# Reading a nanobody's interface with a response regulator

The target is a bacterial response regulator, or one domain of it: MSEQPIDQPNDPSLKQPISIVLIEDNPTDAELTIRALRRGRIGNNIQLLQDGAEALDFLFCRGEYTHRSMRNQPKVILLDLKLPRVSGLEVLRELKSDPRTQMIQLWC

The starting binder is a nanobody (VHH) of 113 residues: DVQLVESGGGLVQPGGSLRLSCAASESISGIPPLAWYRQGPGEQRELVAVIKSDGSTKYADSVKGRFTISRDNAKNMVYLLMSNLRPEDTAVYYCNRKNIYPWGQGTQVTVSS

Predicted structure:
């Protein structure tokens, strides 16, 4: 179950959960998608990630996201397969090949 | 639901200074990085400054040497000290945990020519 690390009584990332991760490089498409999700009251906090490398860092708690815990994963990932640099197919492959992430619901 | 509330904006003459504040509704000591963004008229929101949990900072080139980001974890506050302000710094300024929606209302900074 969630553990209280030395740096908080309960993992603060679990107190502020990200319910949806949206991986989308086009800012107009991202805004439209987010507006639709919020209008439908789907999730409280939506993390936008604008490229696949950032997405992998976020989901695997690396780089700028080492403060995150693998226990605080989104309920669903909305993935645009046409991403710059690290393609959406590479993100998909990485997520499906790791037992810590392979069960997260993924919509392409 | 955790909110970050921006304040401290206002009207200032070129060359002036302002300090923006970002108050968190809950503890931020375990939620780095924290960042300031800005959005000028008709522009996309852009990253201005980041502060990480280890205290390290990064700045957009356009503000290096003029802006300083800092945090006070005991008070759940993040600050942006803006010095030597220019008309192009006019924007709504936002505090965020790096592209997490919803965004706050922001605080308007206007540098009059």
């Amino acid at each position: 179950m969630s553990e209280q690390p030395i740096d908080q009584p309960n993992d603060p990332s679990l107190k502020q959960p990200i319910s949806i991760v949206l991986i989308e490089d086009n800012p107009t498409d991202a805004e439209l998608t987010i507006r639709a999700l919020r209008r439908g009251r789907i999730g409280n906090n939506i993390q936008l990630l604008q490229d696949g490398a950032e997405a992998l860092d976020f989901l695997f708690c690396r780089g700028e996201y080492t403060h995150r815990s693998m226990r605080n994963q989104p309920k669903v990932i909305l993935l645009d397969l046409k991403l710059p640099r690290v393609s959406g197919l590479e993100v998909l492959r990485e997520l499906k090949s790791d037992p810590r992430t392979q069960m997260i619901q993924l919509w392409c | 639901d955790v909110q970050l509330v921006e304040s401290g904006g206002g009207l200032v003459q070129p060359g002036g200074s302002l300090r923006l504040s970002c108050a968190a509704s809950e503890s931020i000591s375990g939620i780095p990085p924290l960042a300031w963004y800005r959005q000028g008229p008709g522009e996309q929101r852009e990253l201005v400054a980041v502060i990480k949990s280890d205290g390290s900072t990064k700045y957009a080139d356009s503000v290096k040497g003029r802006f300083t980001i800092s945090r006070d974890n005991a008070k759940n506050m993040v600050y942006l000290l803006m010095s030597n302000l220019r008309p192009e710094d006019t924007a709504v300024y936002y505090c965020n945990r790096k592209n997490i929606y919803p965004w706050g209302q922001g605080t308007q900074v206007t540098v009059s020519s």

The site centers on a target strand running from Asn45 to Leu48. Around it lie helix residues such as Lys15, Ile34, Arg38 and Glu54, and loops carrying Gln16, Gln50 and the stretch from Gly63 to His67. Numbering is sequential along each chain and follows no antibody scheme.

All structures here are computed, so every effect on binding is a prediction and not a measurement. Each variant carries swaps in the binder and is compared with the parent, the best design up to that point.

## CDR3 and the target strand

The binder's Pro33 grazes target Glu64 and His67. Its Asn99 pairs backbones with target Leu48 and hydrogen-bonds to Gln47 and Gln50. What do P33L and N99S mean for target engagement?

Probably much weaker engagement. The model finds no reliable placement, and the parent stays. Serine may be too short to reach target Gln50, though losing proline's rigidity could matter as much.

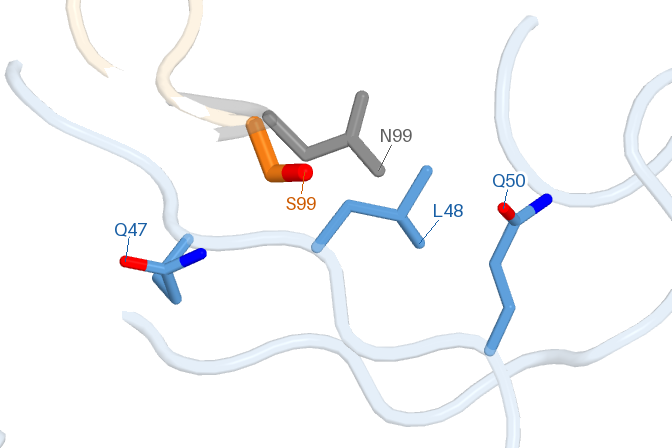
N99S beside target Gln47, Leu48 and Gln50, with the old side chain gray, the new one orange and target residues blue. Each close-up shows one of several predicted models, with close polar atoms joined by dashes; the discussion ignores those that don't recur across predictions.

Besides Pro33's light contacts, the binder's Lys98 forms a salt bridge with target Glu64 and a backbone hydrogen bond to Gln47, and its Pro102 rests on target Arg38. Do P33L, K98L and P102D disrupt association?

Yes, severe disruption is predicted, with no dependable pose. Leucine cannot keep the salt bridge, and removing two prolines may loosen the loops. The swaps are dropped.

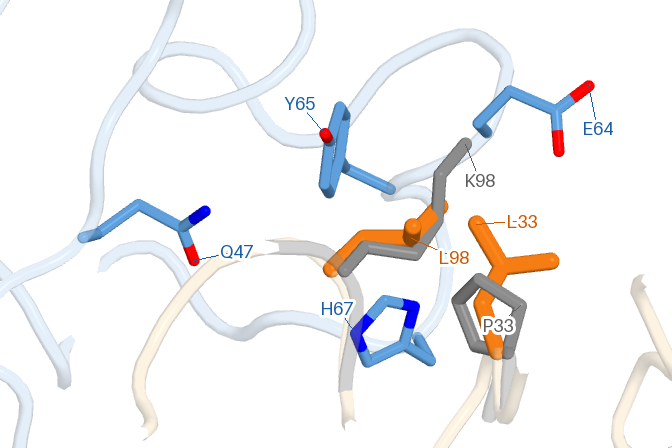
K98L and P33L overlaid on the parent's pose, with target Gln47, Glu64, Tyr65 and His67.

The binder's Gly30 brushes target Pro12, Ser53 has no lasting contact, and Ile100 in CDR3 packs against target Ile18 and Asn45. How do G30S, S53A and I100F affect affinity?

Predicted affinity increases, and this variant becomes the parent. Phe100 lies along target Asn45, Ile46 and Gln47, Ala53 meets target His67, and Ser30 makes only light contacts. The binder's Asp1 and Glu26 pick up target Lys15, while Lys58 loses its salt bridge and Arg97 most of its hold on target Gln16. A flat ring plausibly covers the strand better, but the swaps share the credit.

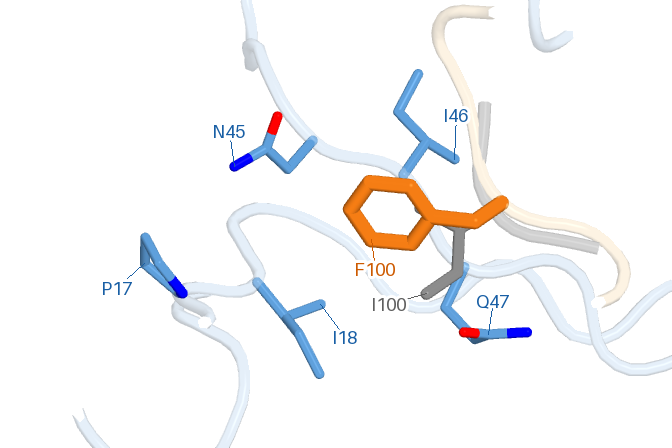
I100F with target Pro17, Ile18, Asn45, Ile46 and Gln47.

## The loops flanking the strand

The binder's Ile31 in CDR1 packs against target Gln16. Its Tyr101 rests on target Ile34 and pairs backbones with Ile46. What consequence would you predict for I31T and Y101H?

Engagement is probably far weaker, so neither is kept. His101 retains those contacts and adds a backbone bond to target Asn45, but Thr31 only skims Gln16 and His67, and the binder's Lys52 loses its salt bridge. The smaller, more polar side chains may bury less nonpolar surface.

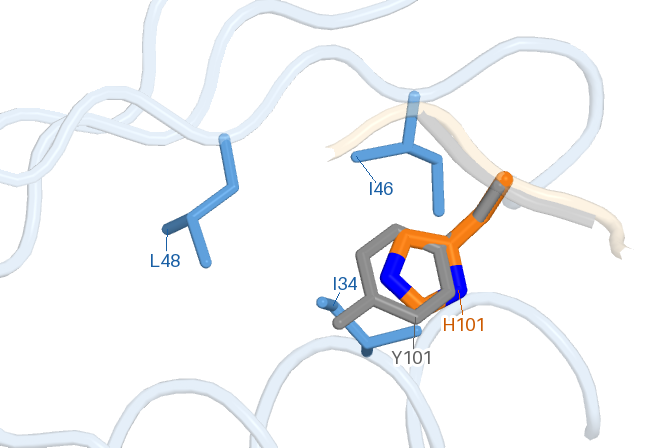
Y101H with target Ile34, Ile46 and Leu48.

The binder's Ile31 leans on target Gln16, Arg97 just reaches it, and Phe100 covers the strand. Do I31Q, R97Y and F100Y disrupt association?

Yes, badly in the model, and the parent stands. Tyr97 and Tyr100 both pack on target Gln16, and Tyr100 hydrogen-bonds to target Asn45 and the backbone of Pro17. However, the pose shifts, Gln31 leaves target Gln16, and the binder's Asp1 and Val2 lose contacts. The new rings may displace CDR1 and the N-terminus.

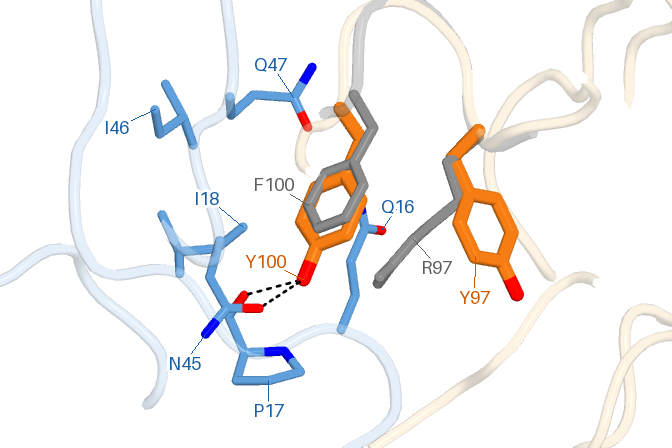
F100Y and R97Y with target Gln16, Pro17, Asn45 and Gln47.

The binder's Lys52 in CDR2 packs and forms a salt bridge with target Glu64, while Arg97 grazes target Gln16. How would you evaluate K52Y with R97Y?

Expected affinity falls steeply, no trustworthy pose emerges, and both are discarded. Tyr97 allowed a pose in the previous variant, which casts some suspicion on losing the lysine beside an acidic residue.

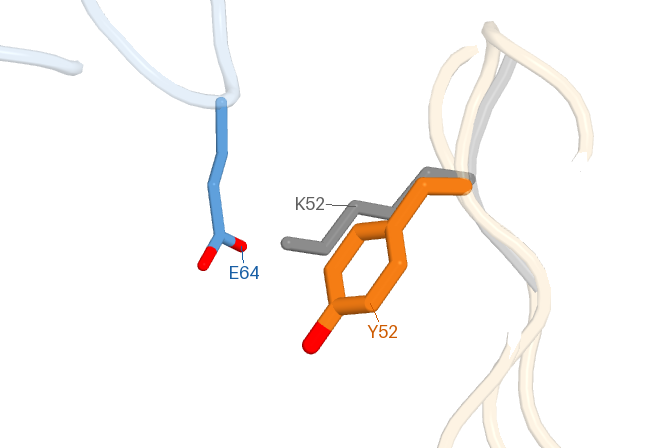
K52Y overlaid on the parent's pose, with target Glu64.

## CDR1 and CDR2 around target His67

The binder's Ser30 lightly touches target Pro12, Gln16 and His67, and its Ala53 packs against His67. What do S30Q and A53L mean for engagement?

Probably stronger engagement, and both carry forward. Gln30 packs on target Pro12 while its backbone hydrogen-bonds to His67, and Leu53 keeps the His67 packing. Longer side chains may fill space at this edge, though their separate contributions are unknown.

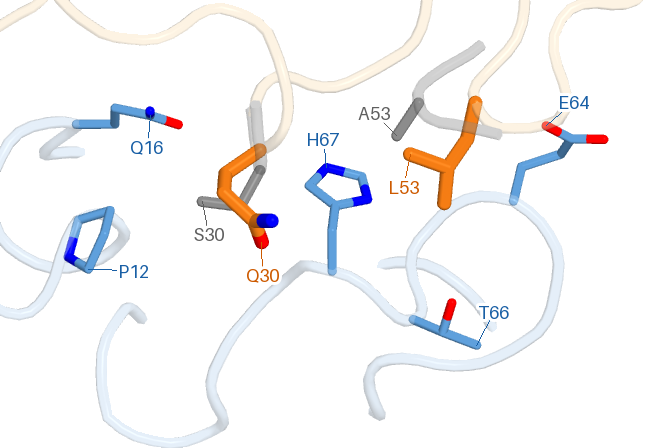
S30Q and A53L with target Pro12, Gln16, Glu64 and His67.

The binder's Ser29 makes no consistent contact, and its Pro32 skims target Tyr65 and His67. Do S29P and P32S disrupt association?

No, association is predicted to improve, making this the new parent. Pro29 grazes target His67, and the backbone of Ser32 hydrogen-bonds to it. Moving the proline may favor a CDR1 shape that suits this surface.

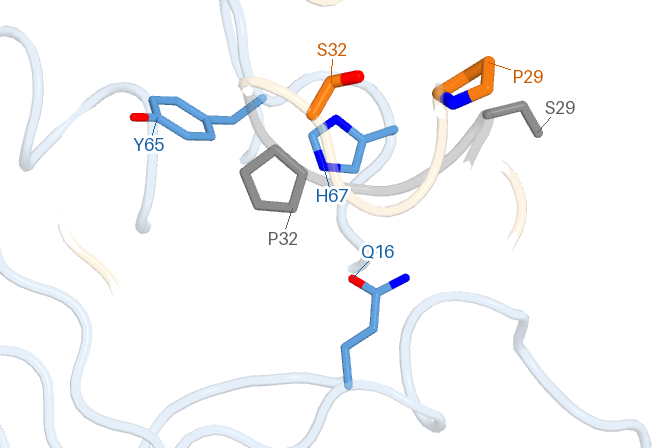
P32S and S29P with target Gln16, Tyr65 and His67.

In this parent, Pro29 brushes target His67 and the backbone of Gln30 bonds to target Gln16. How do P29S and Q30S affect affinity?

Computed affinity decreases, so the parent remains. Ser29 loses contact and Ser30 only skims target Gln16 and His67. The binder's Lys98 and Asn99 gain polar contacts, but Tyr101 loses a backbone bond to target Asn45. Since the lost bond at position 30 uses the main chain, a change in loop shape is a plausible cause.

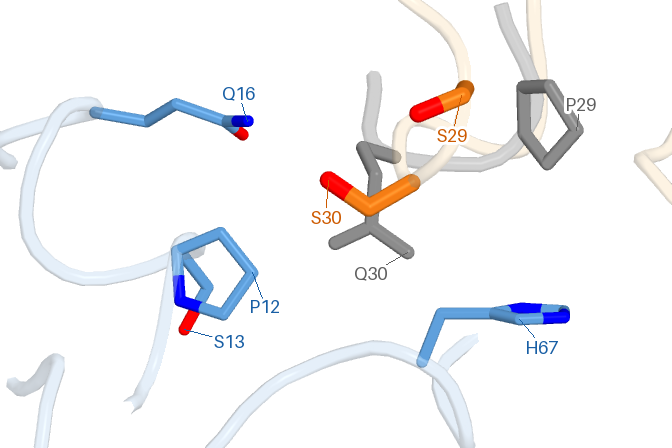
Q30S and P29S with target Pro12, Ser13, Gln16 and His67.

## Along the length of CDR3

The binder's Arg97 grazes target Gln16, while Asn99 lies against target Leu48 and bonds to Gln50. What consequence would you predict for R97H and N99W?

Probably a large loss of engagement. The variant has no credible pose and is set aside. Tryptophan may be too bulky where the backbones meet, although the histidine could contribute.

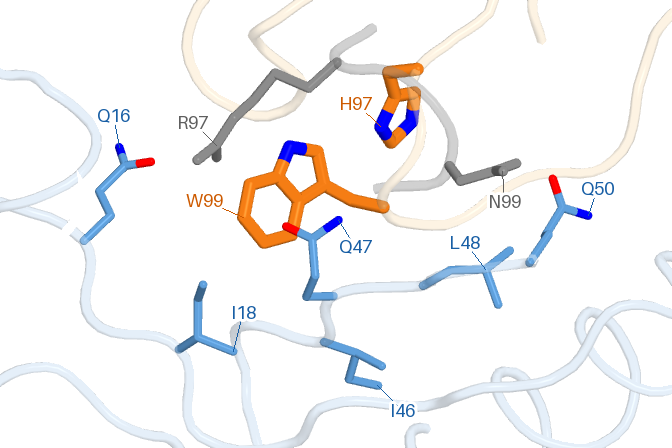
N99W and R97H with target Gln16, Gln47, Leu48 and Gln50.

The binder's Glu26 in CDR1 packs on target Lys15, and its Pro102 lightly touches target Arg38, Asn44 and Asn45. Do E26D and P102G disrupt association?

Yes, heavy disruption is predicted, and neither is retained. The shorter Asp26 leaves target Lys15 and only brushes Gln16. Gly102 keeps its light contacts and Tyr101 gains some, but binder residues 99 to 101 lose links to target Gln50, Ile46 and Asn45. Proline may help by holding CDR3 in shape.

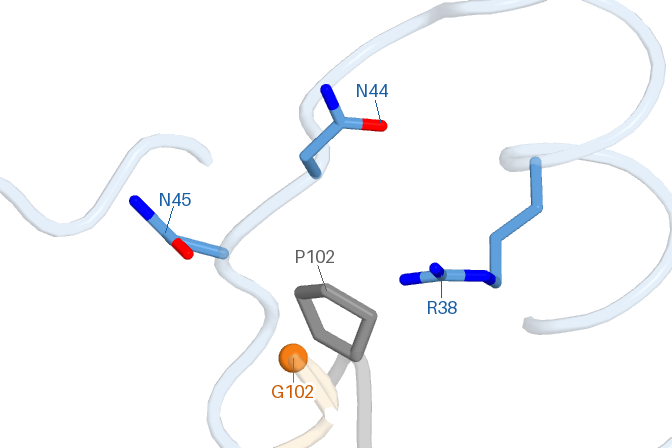
P102G with target Arg38, Asn44 and Asn45.

The binder's Leu53 packs on target Glu64 and His67, Arg97 skims target Gln16, and Asn99 holds target Leu48 and Gln50. How would you evaluate L53I, R97Y and N99H?

Predicted affinity drops sharply, without a reliable pose, and the parent continues. Smaller and larger replacements for Asn99 have now accompanied this result. Asparagine's particular shape and hydrogen bonding may matter, though it is never changed alone.

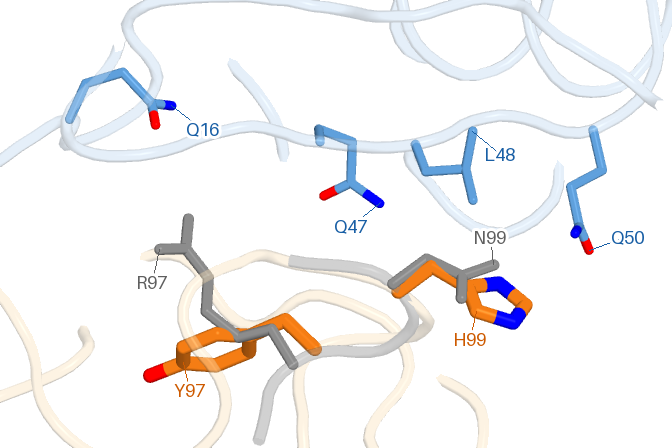
N99H and R97Y with target Gln16, Gln47, Leu48 and Gln50.

The binder's Leu53 rests on target Glu64 and His67, and Pro102 sits loosely by target Arg38. What do L53H and P102W mean for engagement?

Probably much weaker engagement, and both are dropped. The model cannot settle on a placement, so no contacts explain the result. Tryptophan might crowd the end of CDR3 or remove a useful backbone constraint.

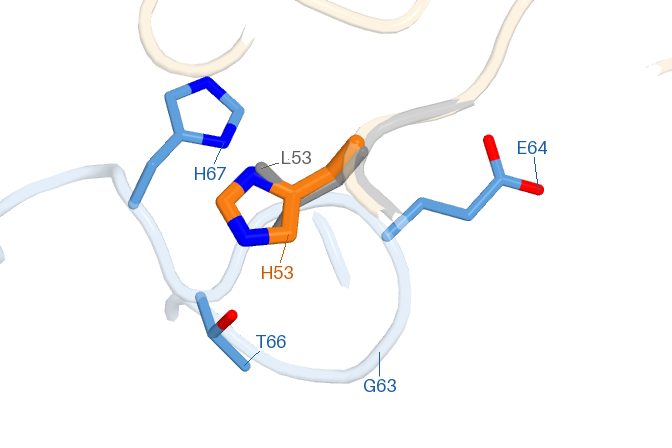
L53H overlaid on the parent's pose, with target Gly63, Glu64, Thr66 and His67.

The binder's Pro33 now packs on target Tyr65, and Phe100 spans target Asn45 to Gln47. Do P33K and F100A disrupt association?

Yes, greatly according to the prediction, so the parent holds. Lys33 forms salt bridges with target Glu54 and Glu64, and Arg97 gains hydrogen bonds. Yet Ala100 hardly reaches the strand, and its neighbors lose bonds to target Gln50 and Asn45. The new polar contacts apparently cannot make up for losing the ring and the proline.

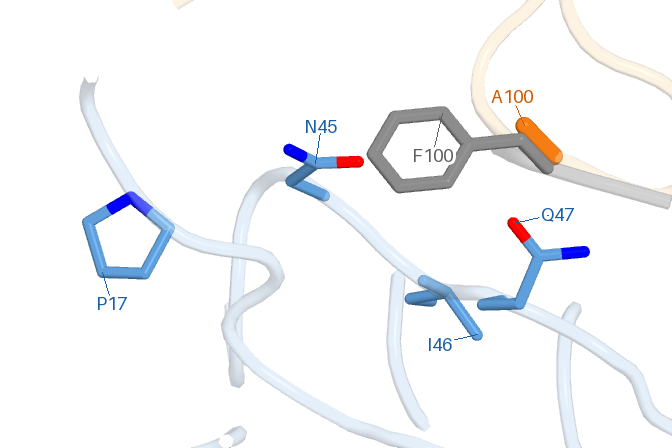
F100A with target Pro17, Asn45, Ile46 and Gln47.

## The rim of the site

The binder's Pro29 grazes target His67, Ser32 bonds to it through the backbone, and Pro33 packs on target Tyr65. How do P29A, S32P and P33A affect affinity?

Modeled affinity decreases greatly, and none is carried forward. Both alanines lose contact, and Pro32 packs on target His67 without the hydrogen bond. The binder's Val2 and Asn99 also lose contacts. The placement of prolines seems to shape how the whole binder sits.

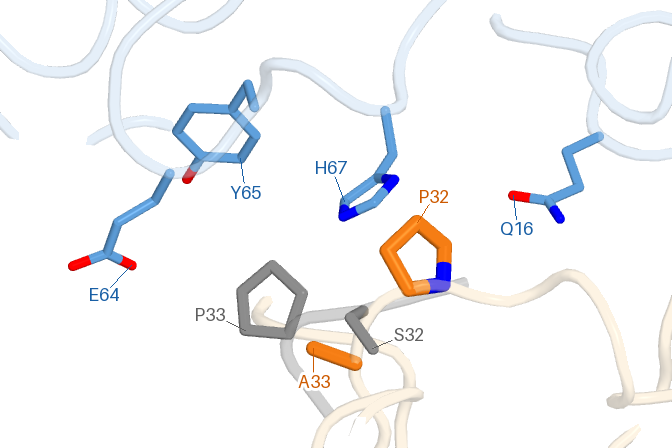
S32P and P33A with target Gln16, Glu64, Tyr65 and His67.

The backbone of the binder's Gln30 bonds to target Gln16, and Pro102 brushes target Arg38, Asn44 and Asn45. What consequence would you predict for Q30V and P102Q?

Engagement is probably far weaker, with no dependable pose, and the parent is unchanged. Branched valine might alter CDR1, while the trouble accompanying varied replacements for Pro102 again suggests a structural role.

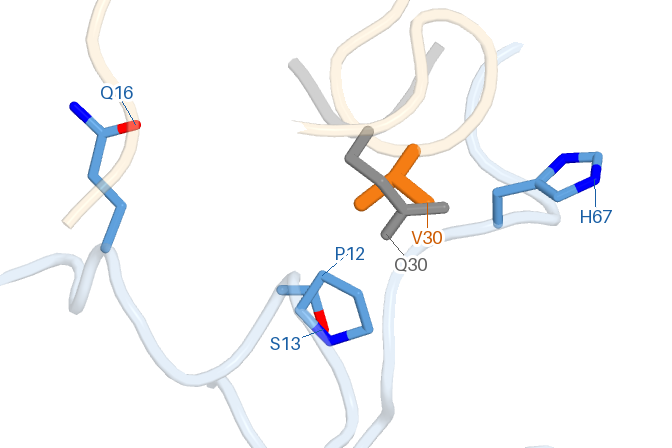
Q30V with target Pro12, Ser13, Gln16 and His67.

The binder's Ile31 packs on target Gln16, and Leu53 on target Glu64 and His67. Do I31Q and L53H disrupt association?

Yes, predicted association weakens, and the swaps are left behind. Gln31 trades its packing for a backbone bond to target His67. His53 keeps His67 but loses Glu64, and the binder's Pro33 leaves target Tyr65. Nonpolar side chains seem to fit better here. Because His53 permits a pose, P102W becomes the likelier cause of the earlier loss of placement.

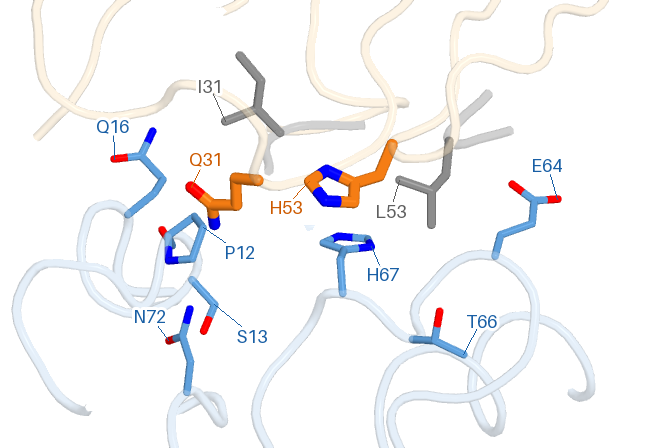
L53H and I31Q with target Gln16, Glu64, Thr66 and His67.

The binder's Phe100 covers target Asn45, Ile46 and Gln47, and Pro102 lies lightly against target Arg38. How would you evaluate F100Y with P102R?

Expected affinity falls a long way, and neither is kept. Tyr100 bonds to the backbone of target Pro17 but leaves Ile46, and Tyr101 loses its backbone bond to target Asn45. The hydroxyl may pull the ring out of position. Arg102 gains nothing and brings a like charge near target Arg38.

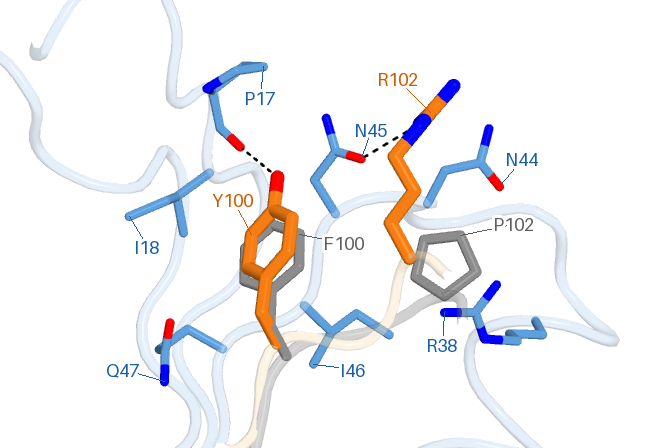
F100Y and P102R with target Pro17, Arg38, Asn45, Ile46 and Gln47.

The binder's Gln30 makes a backbone bond to target Gln16, which Arg97 also grazes. What do Q30W and R97I mean for engagement?

Probably weaker engagement, so the parent stays. Trp30 loses that bond and only skims target His67, while Ile97 brushes target Gln16 and Gln47. The binder's Asp1, Val2 and Phe100 gain contacts, but Pro33 leaves target Tyr65. The bulky ring may unsettle CDR1 without finding a surface to cover.

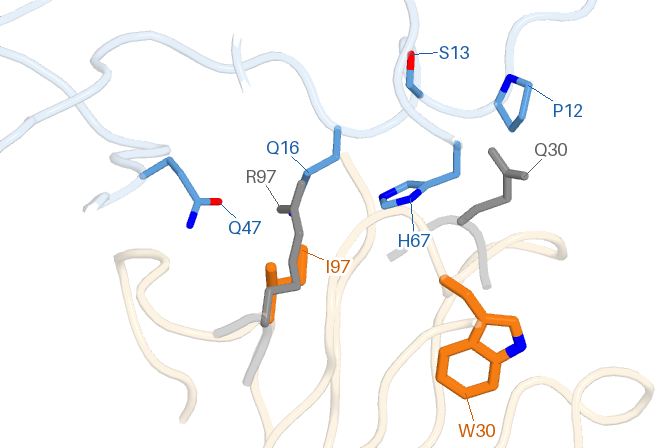
Q30W and R97I with target Pro12, Gln16, Gln47 and His67.

## The whole interface

The best design overall carries S29P, G30Q, P32S, S53L and I100F: DVQLVESGGGLVQPGGSLRLSCAASESIPQISPLAWYRQGPGEQRELVAVIKLDGSTKYADSVKGRFTISRDNAKNMVYLLMSNLRPEDTAVYYCNRKNFYPWGQGTQVTVSS

It is predicted to bind far better than the starting nanobody, and its modeled interface is confident.

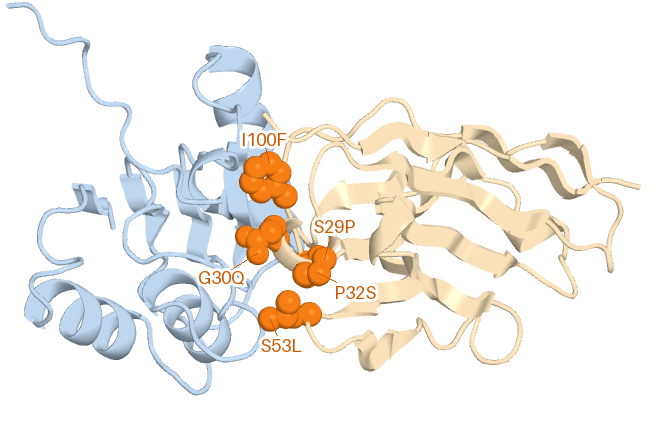
The final complex, with the target pale blue, the binder pale orange and side chains that differ from the start shown as orange spheres.

The predictions favor a CDR3 that pairs backbones with the target strand. Binder position 99 suits asparagine, reaching target Gln50. Position 100 suits a nonpolar aromatic ring over the strand, and position 101 a tyrosine against target Ile34. Lys98 supplies a positive charge for the target's acidic patch, pairing with Glu54 in the final design.

Around this core, the models favor nonpolar Val2 and Ile31 against target Gln16, Glu26 against target Lys15, and Lys52 and Leu53 against target Glu64, with the leucine also covering His67. In CDR1, they prefer prolines at 29 and 33, with Gln30 and Ser32 offering backbone bonds to target Gln16 and His67.

Since swaps always come in groups, each preference is an inference. The predictions argue against replacing Asn99, Pro33 or Pro102, shrinking Phe100 or adding a hydroxyl to it, placing rings at 97, and trading the packing at 31 and 53 for polar groups. They also discourage new salt bridges or hydrogen bonds that come at the cost of the fit along the strand.